Engineer: The target is a bacterial DUF3830 family protein.

Target sequence: MDGLKFTFQKGGVLYARFNKLSAKTKKSILDILPCETVISHTRWCGREIYANIETKNRPPKENQTTTVSKFDMTYWRDWDLDSEDIAAQSGAISLFYGSELLRFHNGLLHVNVIGRVDIEQEQQLEEIGLRIWQEGFEKVTVEYHNF

Starting minibinder: RDYFEVFDDFFDEIDERLSGYSKRFRYRIFEILNHLSPDDILDFLEDMAESSDPEIAEAFRKMRRLYEEYRRERRR

Folding the sequences together gives this model.
Amino acid sequence: MDGLKFTFQKGGVLYARFNKLSAKTKKSILDILPCETVISHTRWCGREIYANIETKNRPPKENQTTTVSKFDMTYWRDWDLDSEDIAAQSGAISLFYGSELLRFHNGLLHVNVIGRVDIEQEQQLEEIGLRIWQEGFEKVTVEYHNF
Amino acid sequence: RDYFEVFDDFFDEIDERLSGYSKRFRYRIFEILNHLSPDDILDFLEDMAESSDPEIAEAFRKMRRLYEEYRRERRR
């Protein structure tokens, strides 16, 4: 069983496990790890924090939803961009600390569901999410983890 | 009202006011708003209200007033 380890500059560590339904997205993420990036709180999609990433490939639509559950780990990029467009390499990994209907300026958003945060970390996930909401972005290190 | 739902209403208003701008410009503004704390959002809107582009300055003055109204109503 494998996943990602998120180490937050202002403190805390979250672990998330990959599912088996998003293999191409997983590979694209693993190809750029470890990385240090910025994690921010969405203002539209509720209880979501997201880490900006730049992949080497452009993950396809895979295991998509517009309704996420608490603990979901997801991947998003601009799905309107052609997969050959270099701008389609810019995306985000999100961690959800609540169930949400996803939307952006043009309506519902689709995301690839790629895994889930460990449920035993519920309190820490919520505390980190609310911290980023209240204080703004922080730096995060994202690493591959084998459980 | 849910804490996040109040902000959703504000950001829907922002999206409407920026609807005539490019997708690239709108994404940049929304990304900035996501990065900032609620207090820093106010400072950002004030800075944009001082833009040398008068259409941008006017749009952000209106958004700043709306944001202040949302924050005041929340405290009641």

Analyst: All structures and binding outcomes here are computed, not measured.

Engineer: So if I give the binder threonine in place of Phe11 and glutamate in place of Asp12, does predicted binding go down?

Analyst: No, it holds about steady, so the starting design remains the parent. Phe11 packed against target Arg43, whereas Thr11 hydrogen-bonds to target Trp44 and touches His105. That may offset the loss of Asp12's salt bridge to target Arg103.

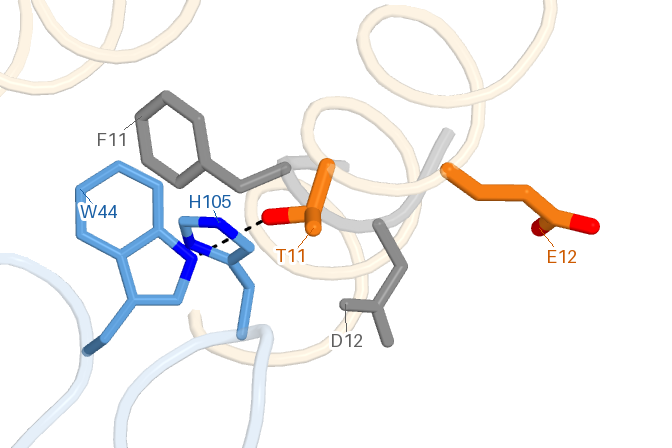
Threonine in place of Phe11 and glutamate in place of Asp12, with old side chains gray, new ones orange, and target Trp44 and His105 blue. The close-ups each come from a single predicted structure, whose polar contacts are dashed; the discussion ignores those that don't recur across predictions.

Engineer: With serine in place of Tyr3, tyrosine in place of Asn34 and threonine in place of His35, is predicted binding going down?

Analyst: Yes, sharply, with no reliable pose. In the parent, Tyr3 touches target Trp133, Asn34 hydrogen-bonds to target Tyr50 and the Arg43 backbone, and His35 rests on target Phe137. A tyrosine ring may not fit where the small amide sits.

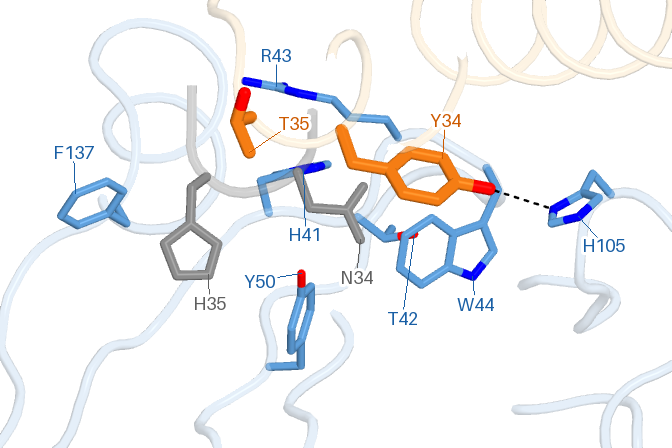
Tyrosine in place of Asn34 and threonine in place of His35, with target Arg43, Tyr50 and Phe137.

Engineer: If we introduce tryptophan in place of Phe11 and glutamine in place of Asp15, should we expect improvement?

Analyst: No, expect no meaningful change. The ring at binder position 11 trades target Arg43 for Phe104 and His105, while Gln15 keeps the aspartate's contact with target His105. The parent stays.

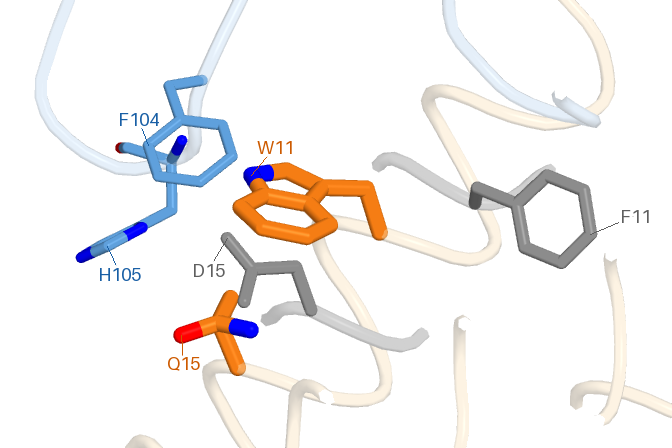
Tryptophan in place of Phe11 and glutamine in place of Asp15, with target Phe104 and His105.

Engineer: If I introduce aspartate in place of Phe11, histidine in place of Lys23 and leucine in place of Arg26, does predicted binding drop?

Analyst: Yes, steeply, and the binder's placement becomes uncertain. It gives up Lys23's salt bridges to target Asp78 and Asp80, and Arg26's hydrogen bond to target His105. Putting a charge where Phe11 packed may also be costly.

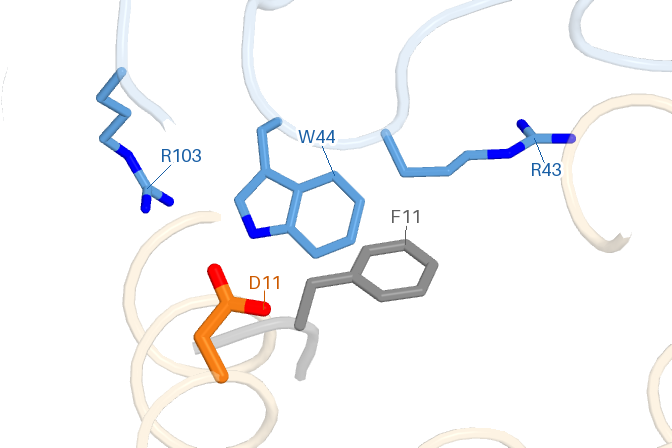
Aspartate in place of Phe11, with target Arg43, Trp44 and Arg103.

Engineer: With isoleucine in place of Phe30 and phenylalanine in place of Leu36, is modelled binding falling?

Analyst: No, it stays about level, and neither is kept. Ile30 loses target Phe104 but still meets Trp44. Binder position 36 bonds to target Arg43 through its backbone, which may explain why phenylalanine can substitute.

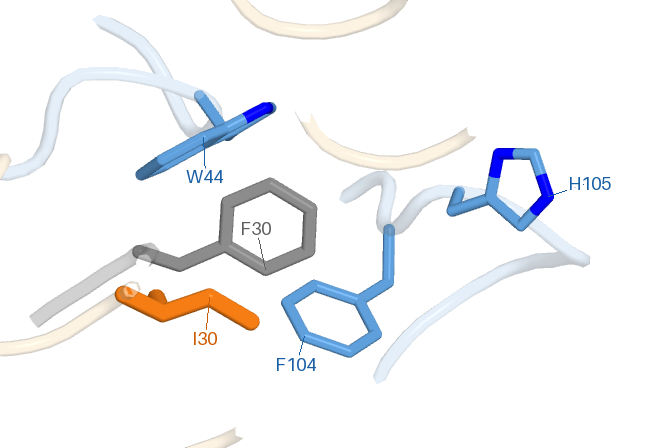
Isoleucine in place of Phe30, with target Trp44, Phe104 and His105.

Engineer: Should we expect improvement from proline in place of Asp15 and valine in place of Asn34?

Analyst: No, expect a large decline, with no dependable pose. Valine cannot reproduce Asn34's side-chain hydrogen bonds, and proline probably distorts the binder's first helix beside target His105. Either could be responsible.

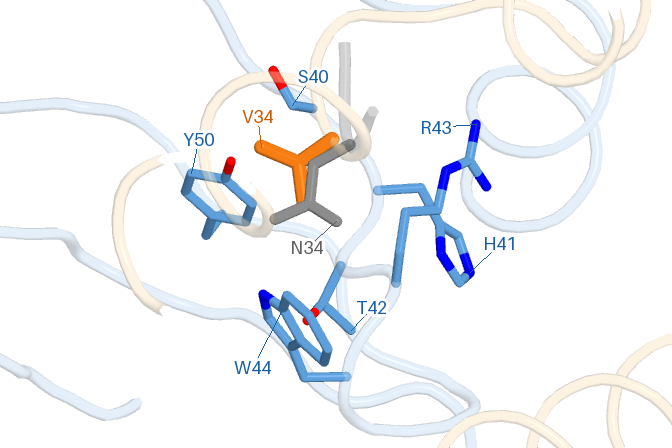
Valine in place of Asn34, with target His41, Thr42, Arg43 and Tyr50.

Engineer: So if I introduce glutamate in place of Asp12 and arginine in place of Asn34, does predicted binding go down?

Analyst: Yes, it plunges, leaving the pose unresolved. Glu12 was tolerated alongside Thr11, so suspicion falls on Arg34. Its long, charged side chain seems ill suited to the asparagine's niche among target His41, Thr42 and Tyr50.

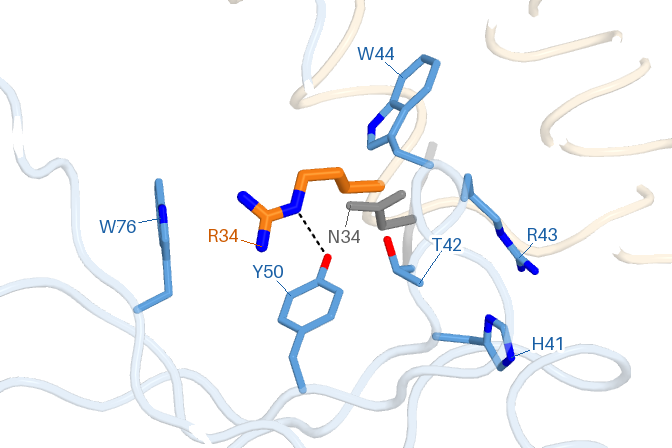
Arginine in place of Asn34, with target His41, Thr42, Arg43 and Tyr50.

Engineer: With leucine in place of Phe7 and glutamine in place of Phe11, is predicted binding weakening?

Analyst: Yes, it weakens. The parent's Phe7 lies against target Trp133, and its Phe11 against target Arg43. Removing both rings plausibly loosens the first helix's grip, though the new contacts are uncertain.

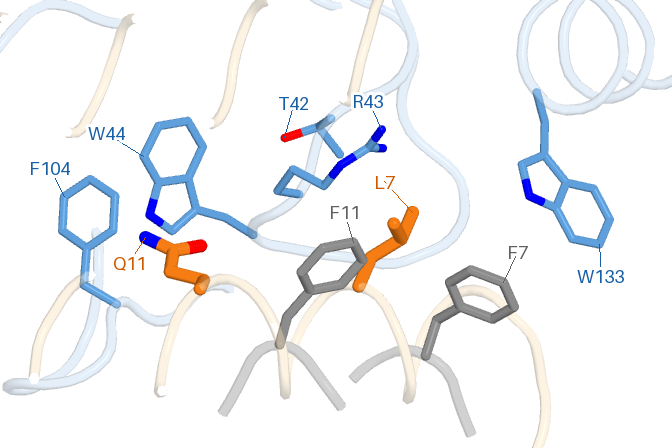
Leucine in place of Phe7 and glutamine in place of Phe11, with target Arg43, Trp44 and Trp133.

Engineer: If we introduce leucine in place of both Asp15 and Pro38, should we expect improvement?

Analyst: Yes, expect a large gain, and this variant becomes the parent. Asp15 touched only target His105, while Leu15 also reaches target Trp44 and Phe104. Leu38 keeps proline's contact with target Gln134, adds target Trp133, and forms a backbone hydrogen bond with Gln134, which proline cannot donate. Covering aromatic surface with nonpolar side chains apparently helps outweigh lost salt bridges to target Arg103 and Asp80, but neither leucine can be credited alone.

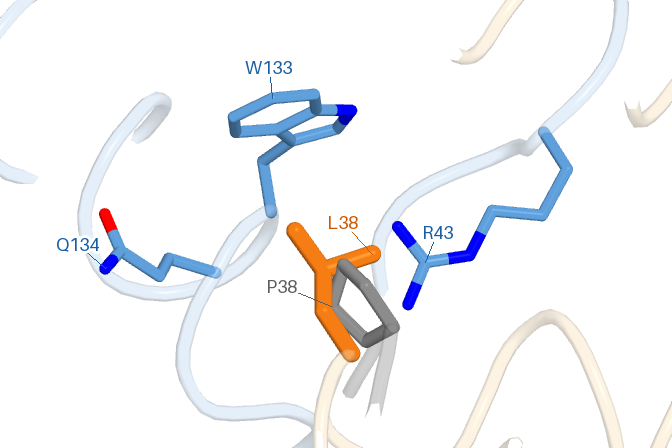
Leucine in place of Pro38, with target Arg43, Trp133 and Gln134.

Engineer: If I introduce histidine in place of Asn34, arginine in place of Ser37 and valine in place of Leu38, does predicted binding drop?

Analyst: Yes, heavily, without a trustworthy pose. Histidine may miss Asn34's hydrogen bonds, arginine may crowd the spot where Ser37 meets target Glu135, and valine may fall short of target Trp133.

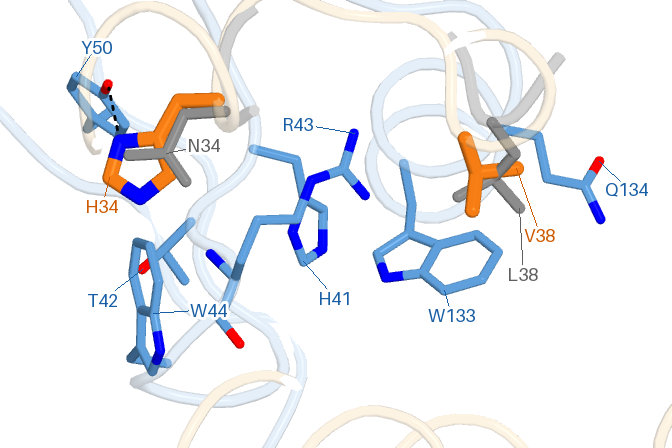
Histidine in place of Asn34 and valine in place of Leu38, with target Arg43, Tyr50, Trp133 and Gln134.

Engineer: With leucine in place of Phe7, methionine in place of Lys23 and isoleucine in place of Leu33, is modelled binding going down?

Analyst: Yes, a long way. Yet Leu7 still touches target Trp133, and Ile33 retains target Arg43 and Trp44. Lys23 only grazed target Asp78, and Met23 meets target His105 as binder Tyr27 leaves it. These contacts don't explain so large a loss.

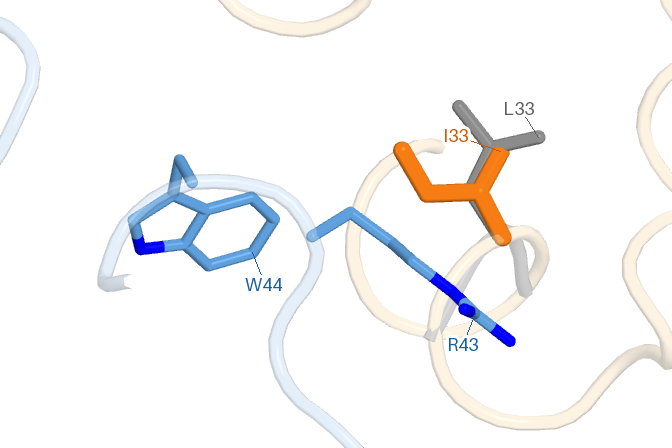
Isoleucine in place of Leu33, with target Arg43 and Trp44.

Engineer: Should we expect improvement from leucine in place of Ser37 and phenylalanine in place of Leu38?

Analyst: No, expect a severe decline and an uncertain pose. Ser37 and Leu38 sit against target Trp133 through Glu135, where there may be little room for extra bulk.

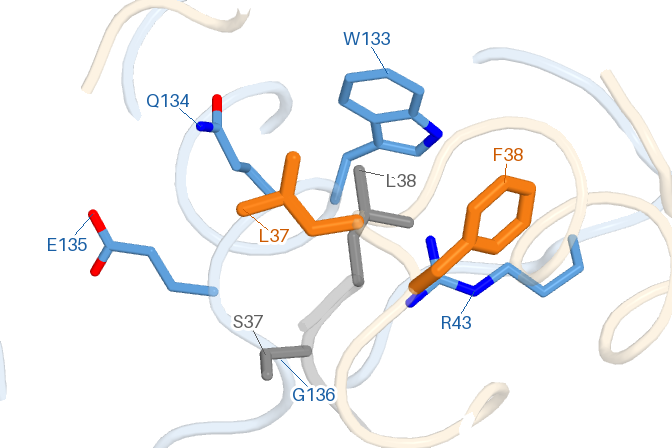
Leucine in place of Ser37 and phenylalanine in place of Leu38, with target Trp133, Gln134 and Glu135.

Engineer: So if I introduce tyrosine in place of Phe30, proline in place of Leu33 and arginine in place of Leu36, does predicted binding fall?

Analyst: Yes, drastically, with no clear placement. The parent's Phe30 and Leu33 lean on target Trp44, and both leucines bond to target Arg43 through their backbones. Proline could deform that backbone, and the new arginine could repel Arg43.

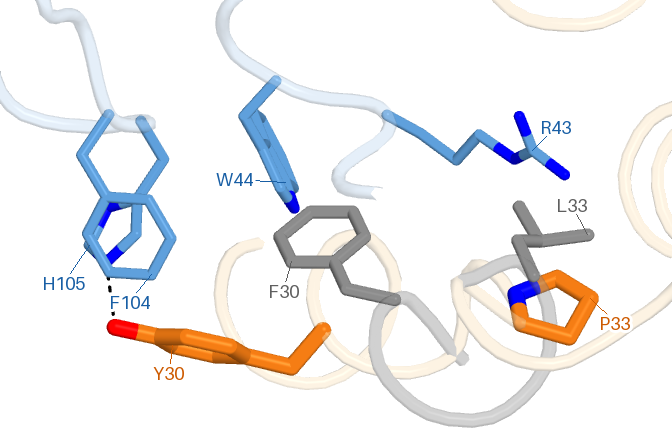
Tyrosine in place of Phe30 and proline in place of Leu33, with target Arg43, Trp44 and Phe104.

Engineer: With glutamine in place of Phe4, histidine in place of Phe11 and phenylalanine in place of Leu38, is predicted binding dropping?

Analyst: Yes, greatly, and the pose is unreliable. Phe4 and Leu38 both contact target Trp133, while Phe11 covers target Arg43 and Trp44. Added polarity in the first helix may weaken that packing, and Phe38 again may be too bulky.

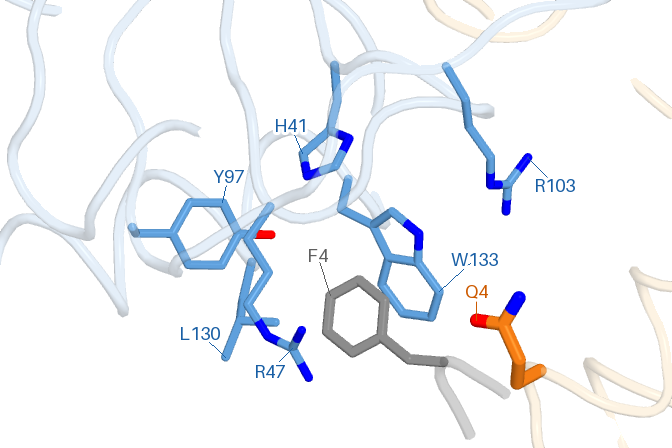
Glutamine in place of Phe4, with target His41, Arg47, Tyr97 and Trp133.

Engineer: If we introduce tyrosine in place of Phe4, leucine in place of Arg71 and tyrosine in place of Arg74, should we expect improvement?

Analyst: Yes, improvement is expected, making this the parent. Neither arginine had a lasting target contact, nor does Leu71, but Tyr74 hydrogen-bonds to target Gln134. The ring at binder position 4 shifts from target Trp133 to Gly46. Recruiting the fourth helix may help, though its effect isn't isolated.

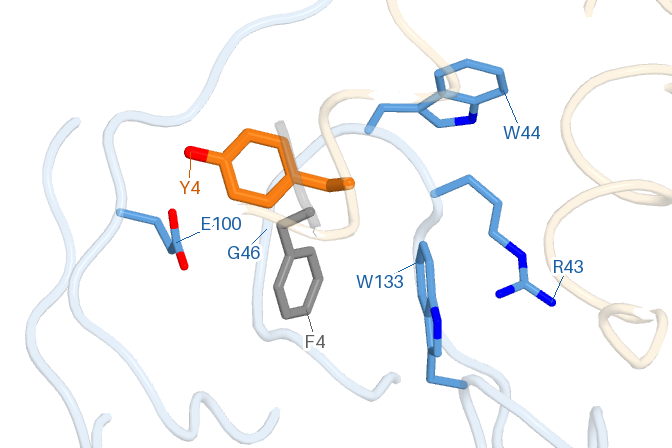
Tyrosine in place of Phe4, with target Gly46 and Trp133.

Engineer: If I introduce phenylalanine in place of Tyr4, lysine in place of Arg24 and serine in place of Phe30, does predicted binding go down?

Analyst: No, it goes up, and these mutations are kept. Lacking the hydroxyl, Phe4 settles among target His41, Arg47, Tyr97 and Trp133, while binder Asp8 gains a hydrogen bond to the target's Gly46 backbone. That may outweigh the contacts lost between binder position 24 and target Asp85, and between Tyr3 and target Trp133. Ser30 keeps target Trp44 but loses Phe104.

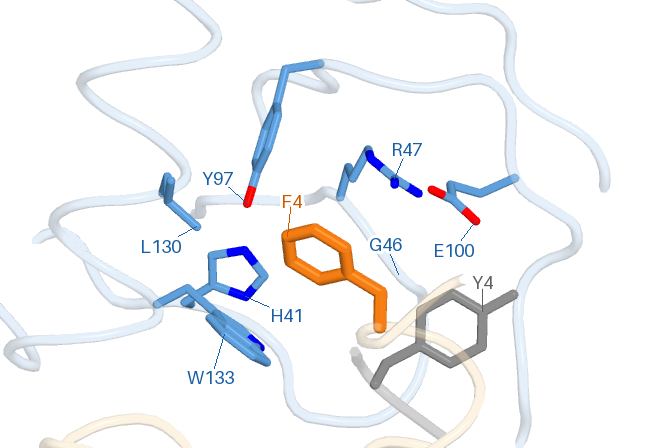
Phenylalanine in place of Tyr4, with target His41, Arg47, Tyr97 and Trp133.

Engineer: Which design is best overall?

Analyst: That last variant, predicted to bind far better than the start: RDYFEVFDDFFDEILERLSGYSKKFRYRISEILNHLSLDDILDFLEDMAESSDPEIAEAFRKMRRLYEEYLREYRR

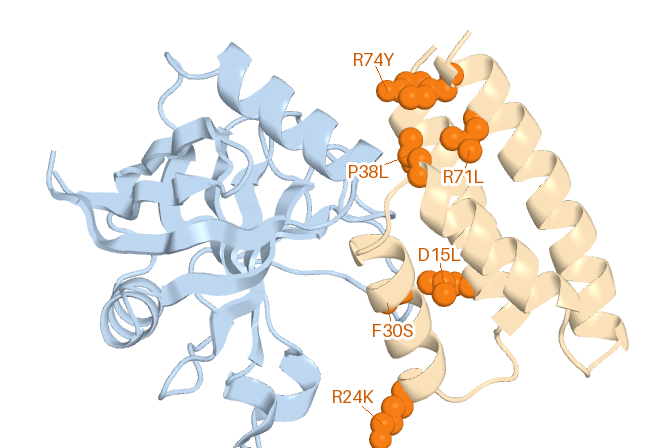
The final complex, with the target pale blue, the binder pale orange and side chains that differ from the start as orange spheres.

Engineer: What does this target want from a binder?

Analyst: The predictions favor nonpolar packing around target Trp44 and Trp133, supplied by binder Phe4, Phe7, Phe11, Leu15, Leu33 and Leu38. They also favor a small amide at binder position 34 for hydrogen bonds to target Arg43 and Tyr50. Around it, the backbones of Leu33 and Leu36 hold target Arg43, and His35 pairs with target Phe137. Tyr74 adds a link to target Gln134.

Binder positions 11 and 30 accept some variety, and some salt bridges appear expendable. The predictions discourage replacing Asn34, trading Phe7 for leucine, enlarging Ser37 or Leu38, and putting proline at helical positions 15 or 33. Each preference is an inference, since every variant combines mutations.